Interviewer: The target is a pentapeptide repeat-containing protein from Cyanophyceae, with this sequence: MNWNQILERYTAGDRDFHGMDFAQAKLSNADLEDVNLSDSDLSRSSLGRANLRHANLSGANLHGADLCHADLQGADLRGADLRGALLLRANLTGANLENADLRWASLTEASPIDLDLSHSQVDRTILPKGFCSNG

The starting antibody Fv, numbered sequentially along its heavy (H:) and light (L:) chains, is: VH: QVQLQQSGPELVRPGVSVKISCKGSGHTFTKSAIHWVRQSHVKSLEWIGVIGTYKGKTNYNQRFKGKATMTVDKSSSTAYLELARLTSEDSAIYYCSRMHGRRGVITRYWGQGTTLTVSS VL: DIMLTQSPLSLPVSLGDQASISCRSSQGLQLSNGYIYLEWYLQKPGQSPKLLIYKASNRFSGVPDRFSGSGSGTDFILKISRVEAEDLGVYYCFQYFEAPYTFGGGTKLEIK

Modelled complex:
């Protein structure tokens, strides 16, 4: 499936895009609430300001993705590859980041400010308060 | 179980417009897609279009552009289909169908249908 | 537009028989990950259509296991392993691979 078809299918009620190739997709401001993007390739995609509330992104490749201002409330990010991802002011309230790889990611001003990263991989990660993790 | 309640049958003269309603019941209406489908004796089932219940984004079958207008009202959990400039060829049963998927689990329910009769 | 051609148009059966209904698409309905955008519906007399099978082979919740869907490419089959009286009606295939979405012409399952 071509990434430009995802929005048409979402409008038609389809929510299942498991394992699809959306590398470099241009999905800024997209409404993708409740979507299943598990195990998909979203590397280097533009997802700024996207609505991803309650999305299943488990195991997704989000390497280098732009998620600035994205709404990830209640999203499942278990085992997701977020290396180098930009999450400036993203909403991660209630998101599950267990086993997510956040090395070199930036979470500057992401919500919640006390985001639990204890079960995630961090190294040179900019934390919500702006501190850089030392891994 | 019926989760979509449509408005009652309509008997109308040619040339007028009619507006059919489709009200969600029993669960939230939002974050769904509402498909409109008509069923005539001649052409059986035809897809008219789809409307997303969140922002009202539409996709129309080209054959119904100018004939059909779909809208939603989130506050009343109701979708509407307006049919313009009716002719006897528009006589059919009109259905709404709610498509909802969450994390890959699909749910599809249909309203009971609204019979439209356009007198010749 | 994607055309769906169903056969047979009418399928007379005795109760307890196996039934097979064919749906042929003018083009493929599947994506590279194997997902197939074909559904099967049953419309009983006086009722709205009801979903039986989605993604070509998945039974919808509450649908008896005597119903099965199969197929790939352009050829799809709905099978009923042992027809019961409640199964009588008109069966439709439906594609939502590409707008405008389209239905097959229907197959009427009826008593011989």
């Amino acid at each position: 499936m071509n990434w430009n078809q995802i929005l048409e299918r979402y409008t038609a009620g389809d929510r299942d895009f498991h394992g699809m190739d959306f590398a470099q997709a241009k999905l800024s401001n997209a409404d993708l609430e409740d979507v299943n993007l598990s195990d998909s390739d979203l590397s280097r995609s533009s997802l700024g300001r996207a609505n991803l509330r309650h999305a299943n992104l488990s195991g997704a490749n989000l390497h280098g993705a732009d998620l600035c201002h994205a709404d990830l409330q209640g999203a499942d990010l278990r085992g997701a590859d977020l290396r180098g991802a930009l999450l400036l002011r993203a909403n991660l309230t209630g998101a599950n980041l267990e086993n997510a790889d956040l090395r070199w990611a930036s979470l500057t001003e992401a919500s919640p400010i006390d985001l639990d990263l204890s079960h995630s991989q961090v190294d040179r990660t900019i934390l919500p308060k702006g501190f850089c993790s030392n891994g | 179980q019926v989760q979509l309640q449509q408005s009652g049958p309509e008997l109308v003269r040619p040339g007028v417009s009619v507006k059919i309603s489709c009200k969600g019941s029993g669960h939230t209406f939002t974050k769904s897609a509402i498909h409109w489908v008509r069923q005539s004796h001649v052409k059986s089932l035809e897809w008219i279009g789809v409307i997303g219940t969140y922002k009202g984004k539409t996709n129309y079958n080209q054959r119904f552009k100018g004939k059909a207008t779909m809208t939603v009202d989130k506050s009343s959990s109701t979708a509407y289909l307006e049919l313009a400039r009716l002719t006897s060829e528009d006589s059919a049963i009109y259905y709404c169908s709610r498509m909802h998927g969450r994390r890959g689990v699909i749910t599809r329910y249909w309203g009971q249908g609204t019979t439209l009769t356009v007198s010749s | 537009d994607i055309m769906l051609t169903q056969s047979p148009l009418s399928l007379p059966v005795s109760l307890g028989d196996q039934a097979s209904i064919s749906c042929r698409s003018s083009q493929g309905l599947q994506l590279s990950n194997g997902y197939i955008y074909l559904e099967w519906y049953l419309q009983k007399p006086g009722q709205s259509p009801k979903l039986l099978i989605y993604k070509a082979s998945n039974r919808f919740s509450g649908v008896p296991d005597r119903f099965s869907g199969s197929g790939s490419g352009t050829d799809f089959i709905l099978k009923i392993s042992r027809v019961e009286a409640e199964d009588l009606g008109v069966y439709y295939c439906f594609q939502y691979f590409e707008a405008p979405y389209t239905f097959g012409g229907g197959t009427k399952l009826e008593i011989k």

Designer: All structures and binding changes here are computed predictions, unconfirmed by measurement.

Interviewer: H:Met99, in CDR-H3, rests against target Gly13. Is H:M99L a good idea or a bad idea for binding?

Designer: A bad idea; predicted binding drops sharply. No reliable complex emerges. Perhaps branched leucine fits poorly where flexible methionine lies close to the target backbone.

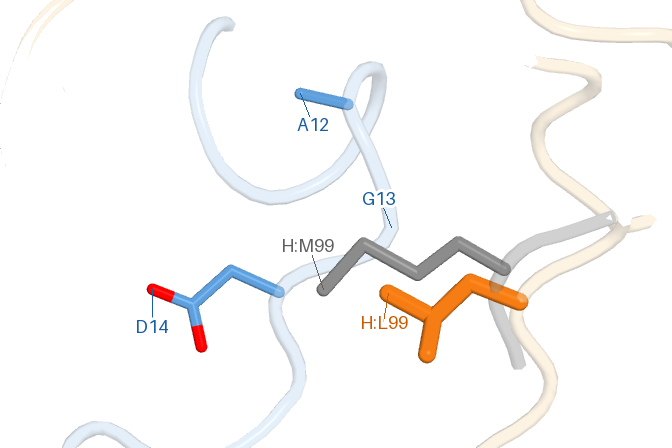
H:M99L near target Ala12, Gly13 and Asp14, with the old side chain gray, the new one orange and target residues blue. These views use one predicted model apiece and draw its polar contacts as dashes; a bond that most other predictions lack is treated as absent in the text.

Interviewer: L:Tyr35, in CDR-L1, lies against target Asp16 and hydrogen-bonds to it. Is complex formation favoured or disfavoured by L:Y35H?

Designer: Disfavoured, in the prediction. Histidine keeps the contact but loses the hydrogen bond, probably because it lacks tyrosine's reach. The bond from H:Asn59 to target Glu8 also goes.

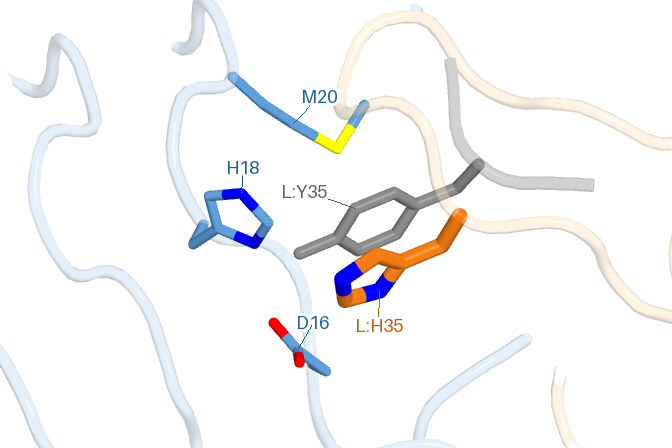
L:Y35H with target Asp16, His18 and Met20.

Interviewer: L:Leu31, in the same loop, touches target Met1 and Met20. Would the antibody bind better or worse after L:L31F?

Designer: Worse, by the prediction. The binding arrangement becomes uncertain, so I can only suggest that a rigid ring is too bulky beside those methionines.

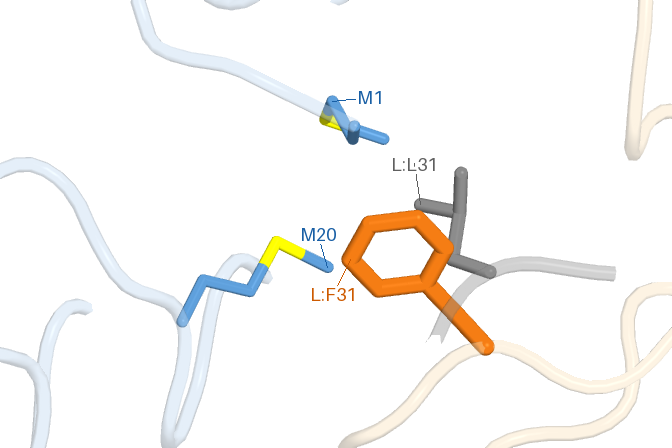
L:L31F with target Met1 and Met20.

Interviewer: L:Phe97, in CDR-L3, hydrogen-bonds through its backbone to target Arg9. Is L:F97Q likely to hurt the interaction?

Designer: Yes, it is predicted to hurt badly, leaving no dependable pose. Glutamine could offer the same backbone bond, so the contacts don't explain this.

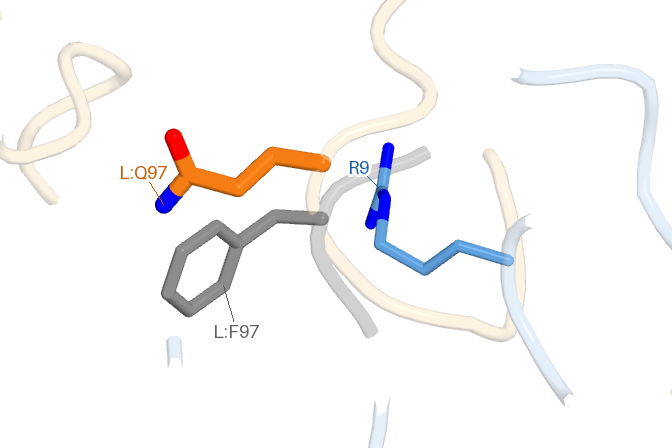
L:F97Q with target Arg9.

Interviewer: H:His100, in CDR-H3, only grazes target Gly13. Should I expect H:H100L to leave binding intact, or change it?

Designer: Expect a change for the better. Leucine and H:Arg102 both settle against target Arg15, and H:Gly101 gains backbone-to-backbone hydrogen bonds with target Gly13 and Arg15. H:Tyr54 loosens from target Asp31, and H:Arg102 loses its salt bridge to target Asp34. Leucine probably suits arginine's hydrocarbon stem and helps the two loops pair. This variant becomes the parent.

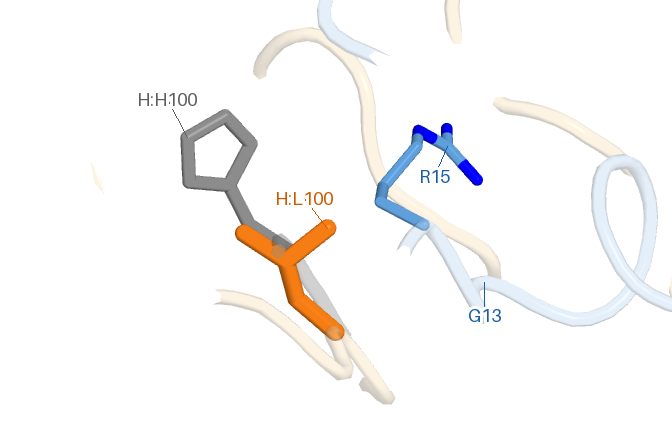
H:H100L with target Gly13 and Arg15.

Interviewer: H:Tyr54, in CDR-H2, now just brushes target Asp31, as L:Ala99 in CDR-L3 does target Glu8. Is H:Y54K/L:A99I a good idea?

Designer: It is; predicted affinity rises. Lysine forms salt bridges with target Asp31 and Glu33, though it sits near the like-charged target Arg53. Isoleucine fills out the contact with target Glu8. Meanwhile, H:Lys31 loses its bridge to target Glu33, and H:Leu100 eases off target Arg15. Either charge pairing or added packing could be responsible. Both substitutions join the parent.

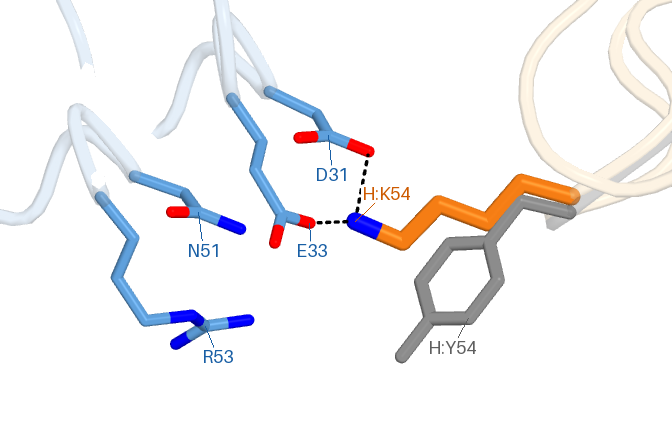
H:Y54K with target Asp31, Glu33, Asn51 and Arg53.

Interviewer: L:Asn33, in CDR-L1, leans on target Met20. Does L:N33I favour or disfavour the complex?

Designer: Neither, in the model. Isoleucine makes no lasting target contact, but L:Tyr35 now meets target Met20, which may compensate. The parent stays.

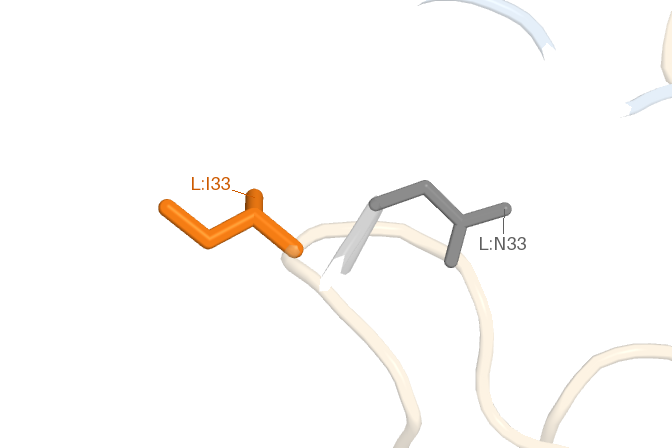
L:N33I, with the old binder laid onto the new pose and no target residue close enough to draw.

Interviewer: H:Gly52, in CDR-H2, skims target Thr11, and L:Asn33 still contacts target Met20. Better or worse after H:G52P/L:N33K?

Designer: Far worse, computationally, with no trustworthy pose. Proline could force the backbone out of a shape glycine allows, but this pair doesn't separate its effect from lysine's.

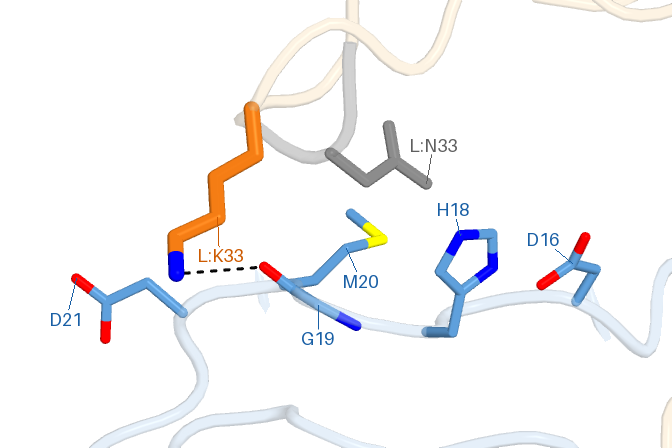
L:N33K with target Asp16, His18, Gly19, Met20 and Asp21.

Interviewer: H:Leu100 lightly touches target Gly13 and Arg15 in this parent. Is H:L100I likely to hurt?

Designer: No, the predicted interaction stays about the same. Isoleucine only brushes target Gly13. H:Lys31 loses a backbone bond to target Arg15, while H:Lys54 nestles against target Asp31. Either aliphatic shape seems acceptable, and leucine stays.

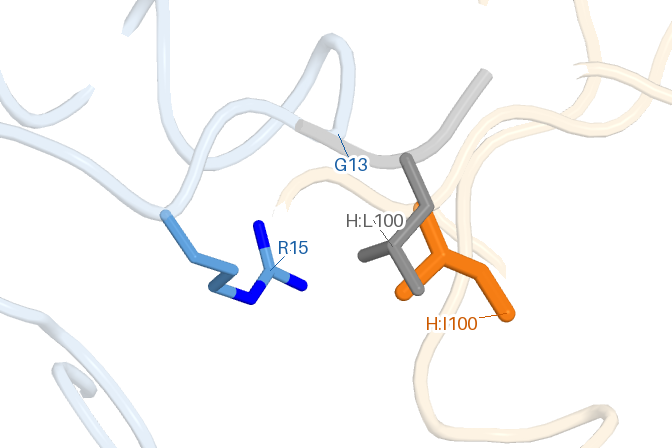
H:L100I with target Gly13 and Arg15.

Interviewer: H:His35, in CDR-H1, presses on target Ala12 and hydrogen-bonds to its backbone. Will H:H35F leave binding intact, or change it?

Designer: The predicted change is for the worse. Phenylalanine keeps the packing but has no ring nitrogen to make that bond. The backbone bonds from H:Gly101 to target Gly13 and Arg15, and from H:Lys31 to target Arg15, also disappear. Histidine probably anchors the end of the target's helix, positioning the loop beyond it.

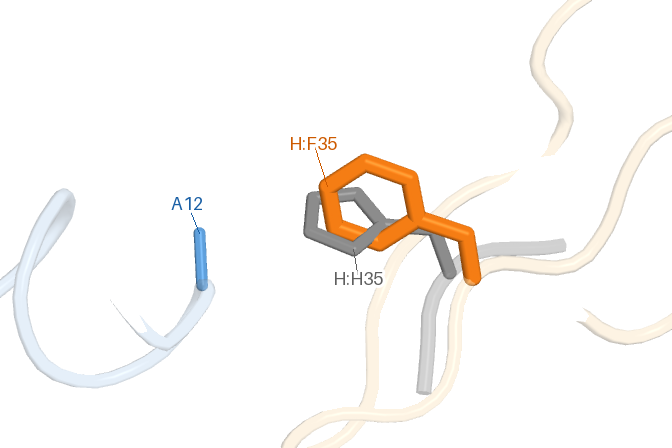
H:H35F with target Ala12.

Interviewer: L:Ser32, in CDR-L1, has no persistent target contact. L:S32A: good idea or bad?

Designer: Neither, really; modelled binding holds steady. Alanine stays clear too, so the hydroxyl seems dispensable. H:Lys54 and H:Leu100 sit closer to target Asp31 and Arg15 respectively, but the parent is unchanged.

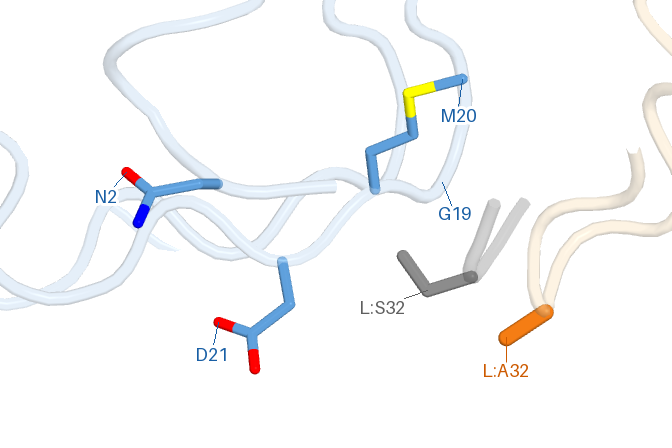
L:S32A with target Asn2, Gly19, Met20 and Asp21.

Interviewer: H:Ala33, in CDR-H1, sits against target Ala12, and L:Asn33 against target Met20. Is the complex favoured by H:A33G/L:N33K?

Designer: No, it is predicted to be disfavoured. Glycine gains a backbone bond with target Thr11, and lysine lies against target Gly19. However, target Ala12 loses its packing with both H:Ala33 and H:Val50, and H:Gly101 loses its backbone bonds. Removing the methyl may loosen the pocket around target Ala12, though lysine could share the blame.

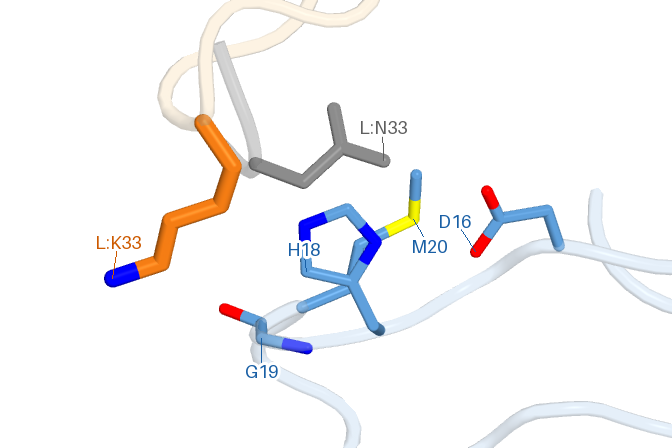
L:N33K with target Asp16, His18, Gly19 and Met20.

Interviewer: The parent keeps H:Ala33 against target Ala12, while H:Asn59 in CDR-H2 grazes target Glu8 and Thr11. Would it bind better or worse after H:A33Q/H:N59S?

Designer: Much worse, according to the prediction, and no convincing complex forms. Glutamine may overfill the space beside target Ala12, but serine's contribution is unknown.

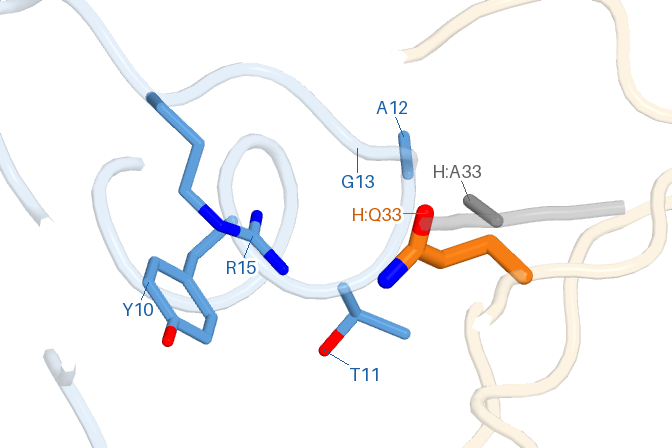
H:A33Q with target Tyr10, Thr11, Ala12, Gly13 and Arg15.

Interviewer: H:Gly52 skims target Thr11, and H:Gly101 pairs with the backbone of target Gly13 and Arg15. Is H:G52N/H:G101V likely to hurt?

Designer: No, predicted binding is similar. Asparagine brushes target Tyr10 and Thr11, and valine trades the backbone bonds for packing on target Arg15. H:Lys31 and H:Gly104 lose backbone bonds to target Arg15 and Asp16 respectively, while H:Asn59 gains a bond to target Glu8's backbone. Gains and losses may cancel. Neither substitution is kept.

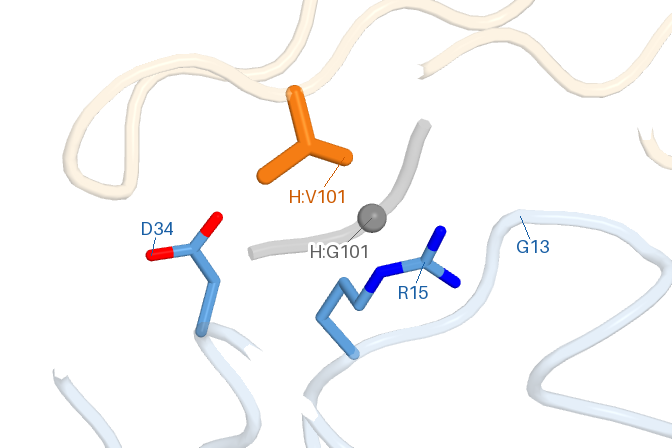
H:G101V with target Gly13, Arg15 and Asp34, the old binder laid onto the new pose.

Interviewer: L:Phe97 still has its backbone bond to target Arg9. Should I expect L:F97E to change binding?

Designer: Expect it to stay intact. Glutamate retains that bond and adds a salt bridge to target Arg9. The charge pair might offset losing the ring, which glutamine could not do, although the parents differ. Phenylalanine stays.

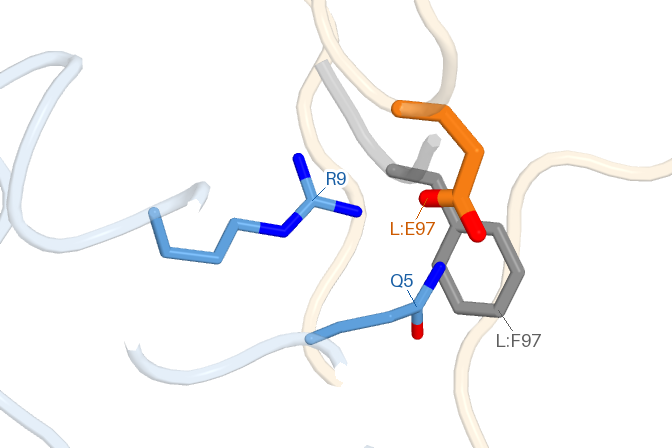
L:F97E with target Gln5 and Arg9.

Interviewer: H:Gly101 still bonds to the backbone of target Gly13 and Arg15. Good idea or bad: H:G101T?

Designer: A good idea; computed affinity rises. Threonine preserves both bonds, and H:Leu100 packs against both target residues. H:Lys31 swaps its bond to target Arg15 for a salt bridge with target Glu33, while H:Met99 and H:Arg102 ease off target Gly13 and Arg15 respectively. Threonine may steady the paired loop. Similarly shaped valine lost the pairing, so the hydroxyl could matter, but that variant also carried H:G52N. This is the new parent.

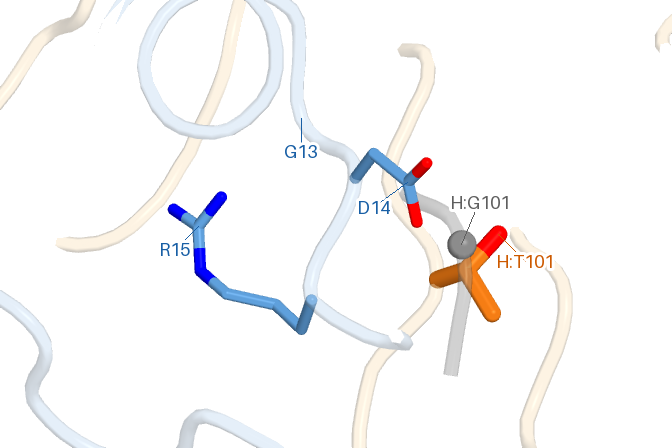
H:G101T with target Gly13, Asp14 and Arg15.

Interviewer: H:Lys57, in CDR-H2, lies against target Thr11. Is complex formation favoured or disfavoured by H:K57R?

Designer: Neither; it looks unaffected in the model. Arginine keeps the charge but only grazes target Thr11, suggesting that this contact is forgiving. Lysine stays.

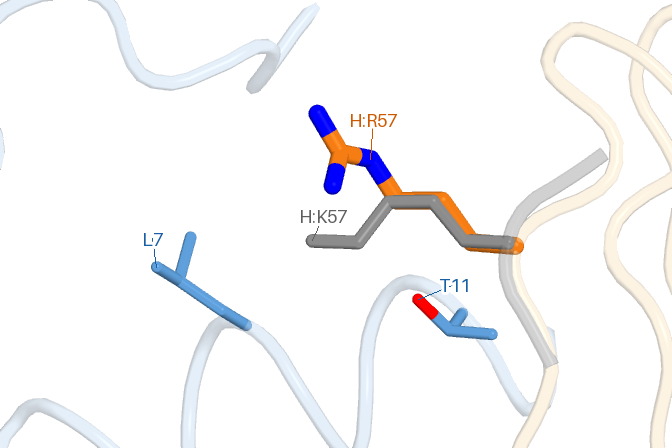
H:K57R with target Leu7 and Thr11.

Interviewer: Which design is best overall?

Designer: The one carrying H:Y54K/H:H100L/H:G101T/L:A99I, predicted to bind far better than the start, with a confidently modelled interface: VH: QVQLQQSGPELVRPGVSVKISCKGSGHTFTKSAIHWVRQSHVKSLEWIGVIGTKKGKTNYNQRFKGKATMTVDKSSSTAYLELARLTSEDSAIYYCSRMLTRRGVITRYWGQGTTLTVSS VL: DIMLTQSPLSLPVSLGDQASISCRSSQGLQLSNGYIYLEWYLQKPGQSPKLLIYKASNRFSGVPDRFSGSGSGTDFILKISRVEAEDLGVYYCFQYFEIPYTFGGGTKLEIK

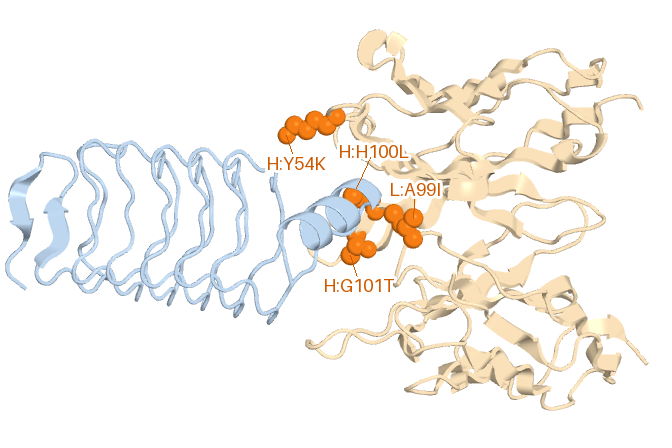
The whole final complex, target pale blue and binder pale orange, with side chains that differ from the start as orange spheres.

Interviewer: What does this target want from a binder?

Designer: The predictions favour a snug pocket for target Ala12, formed by small H:Ala33, H:Val50, L:Tyr101 and hydrogen-bonding H:His35. Along target Gly13 and Arg15, they favour an aliphatic side chain at H:100 and threonine at H:101, with backbone pairing preserved.

The acidic patch appears to suit positive charges: H:Lys31 and H:Lys54 meet target Glu33, H:Lys54 also reaches target Asp31, and H:Arg102 and H:Arg103 meet target Asp34. Target Asp16 takes L:Tyr35's hydrogen bond and L:Lys55's charge. On the helix, target Arg9 bonds to the backbones of L:Tyr96 and L:Phe97, and target Glu8 accommodates L:Ile99, whose benefit is seen only alongside H:Y54K.

The predictions argue against leucine at H:99, phenylalanine at L:31 or H:35, histidine at L:35 and glutamine at L:97. Resizing H:Ala33, proline at H:52 and lysine at L:33 are also suspect, though each appears only in paired substitutions.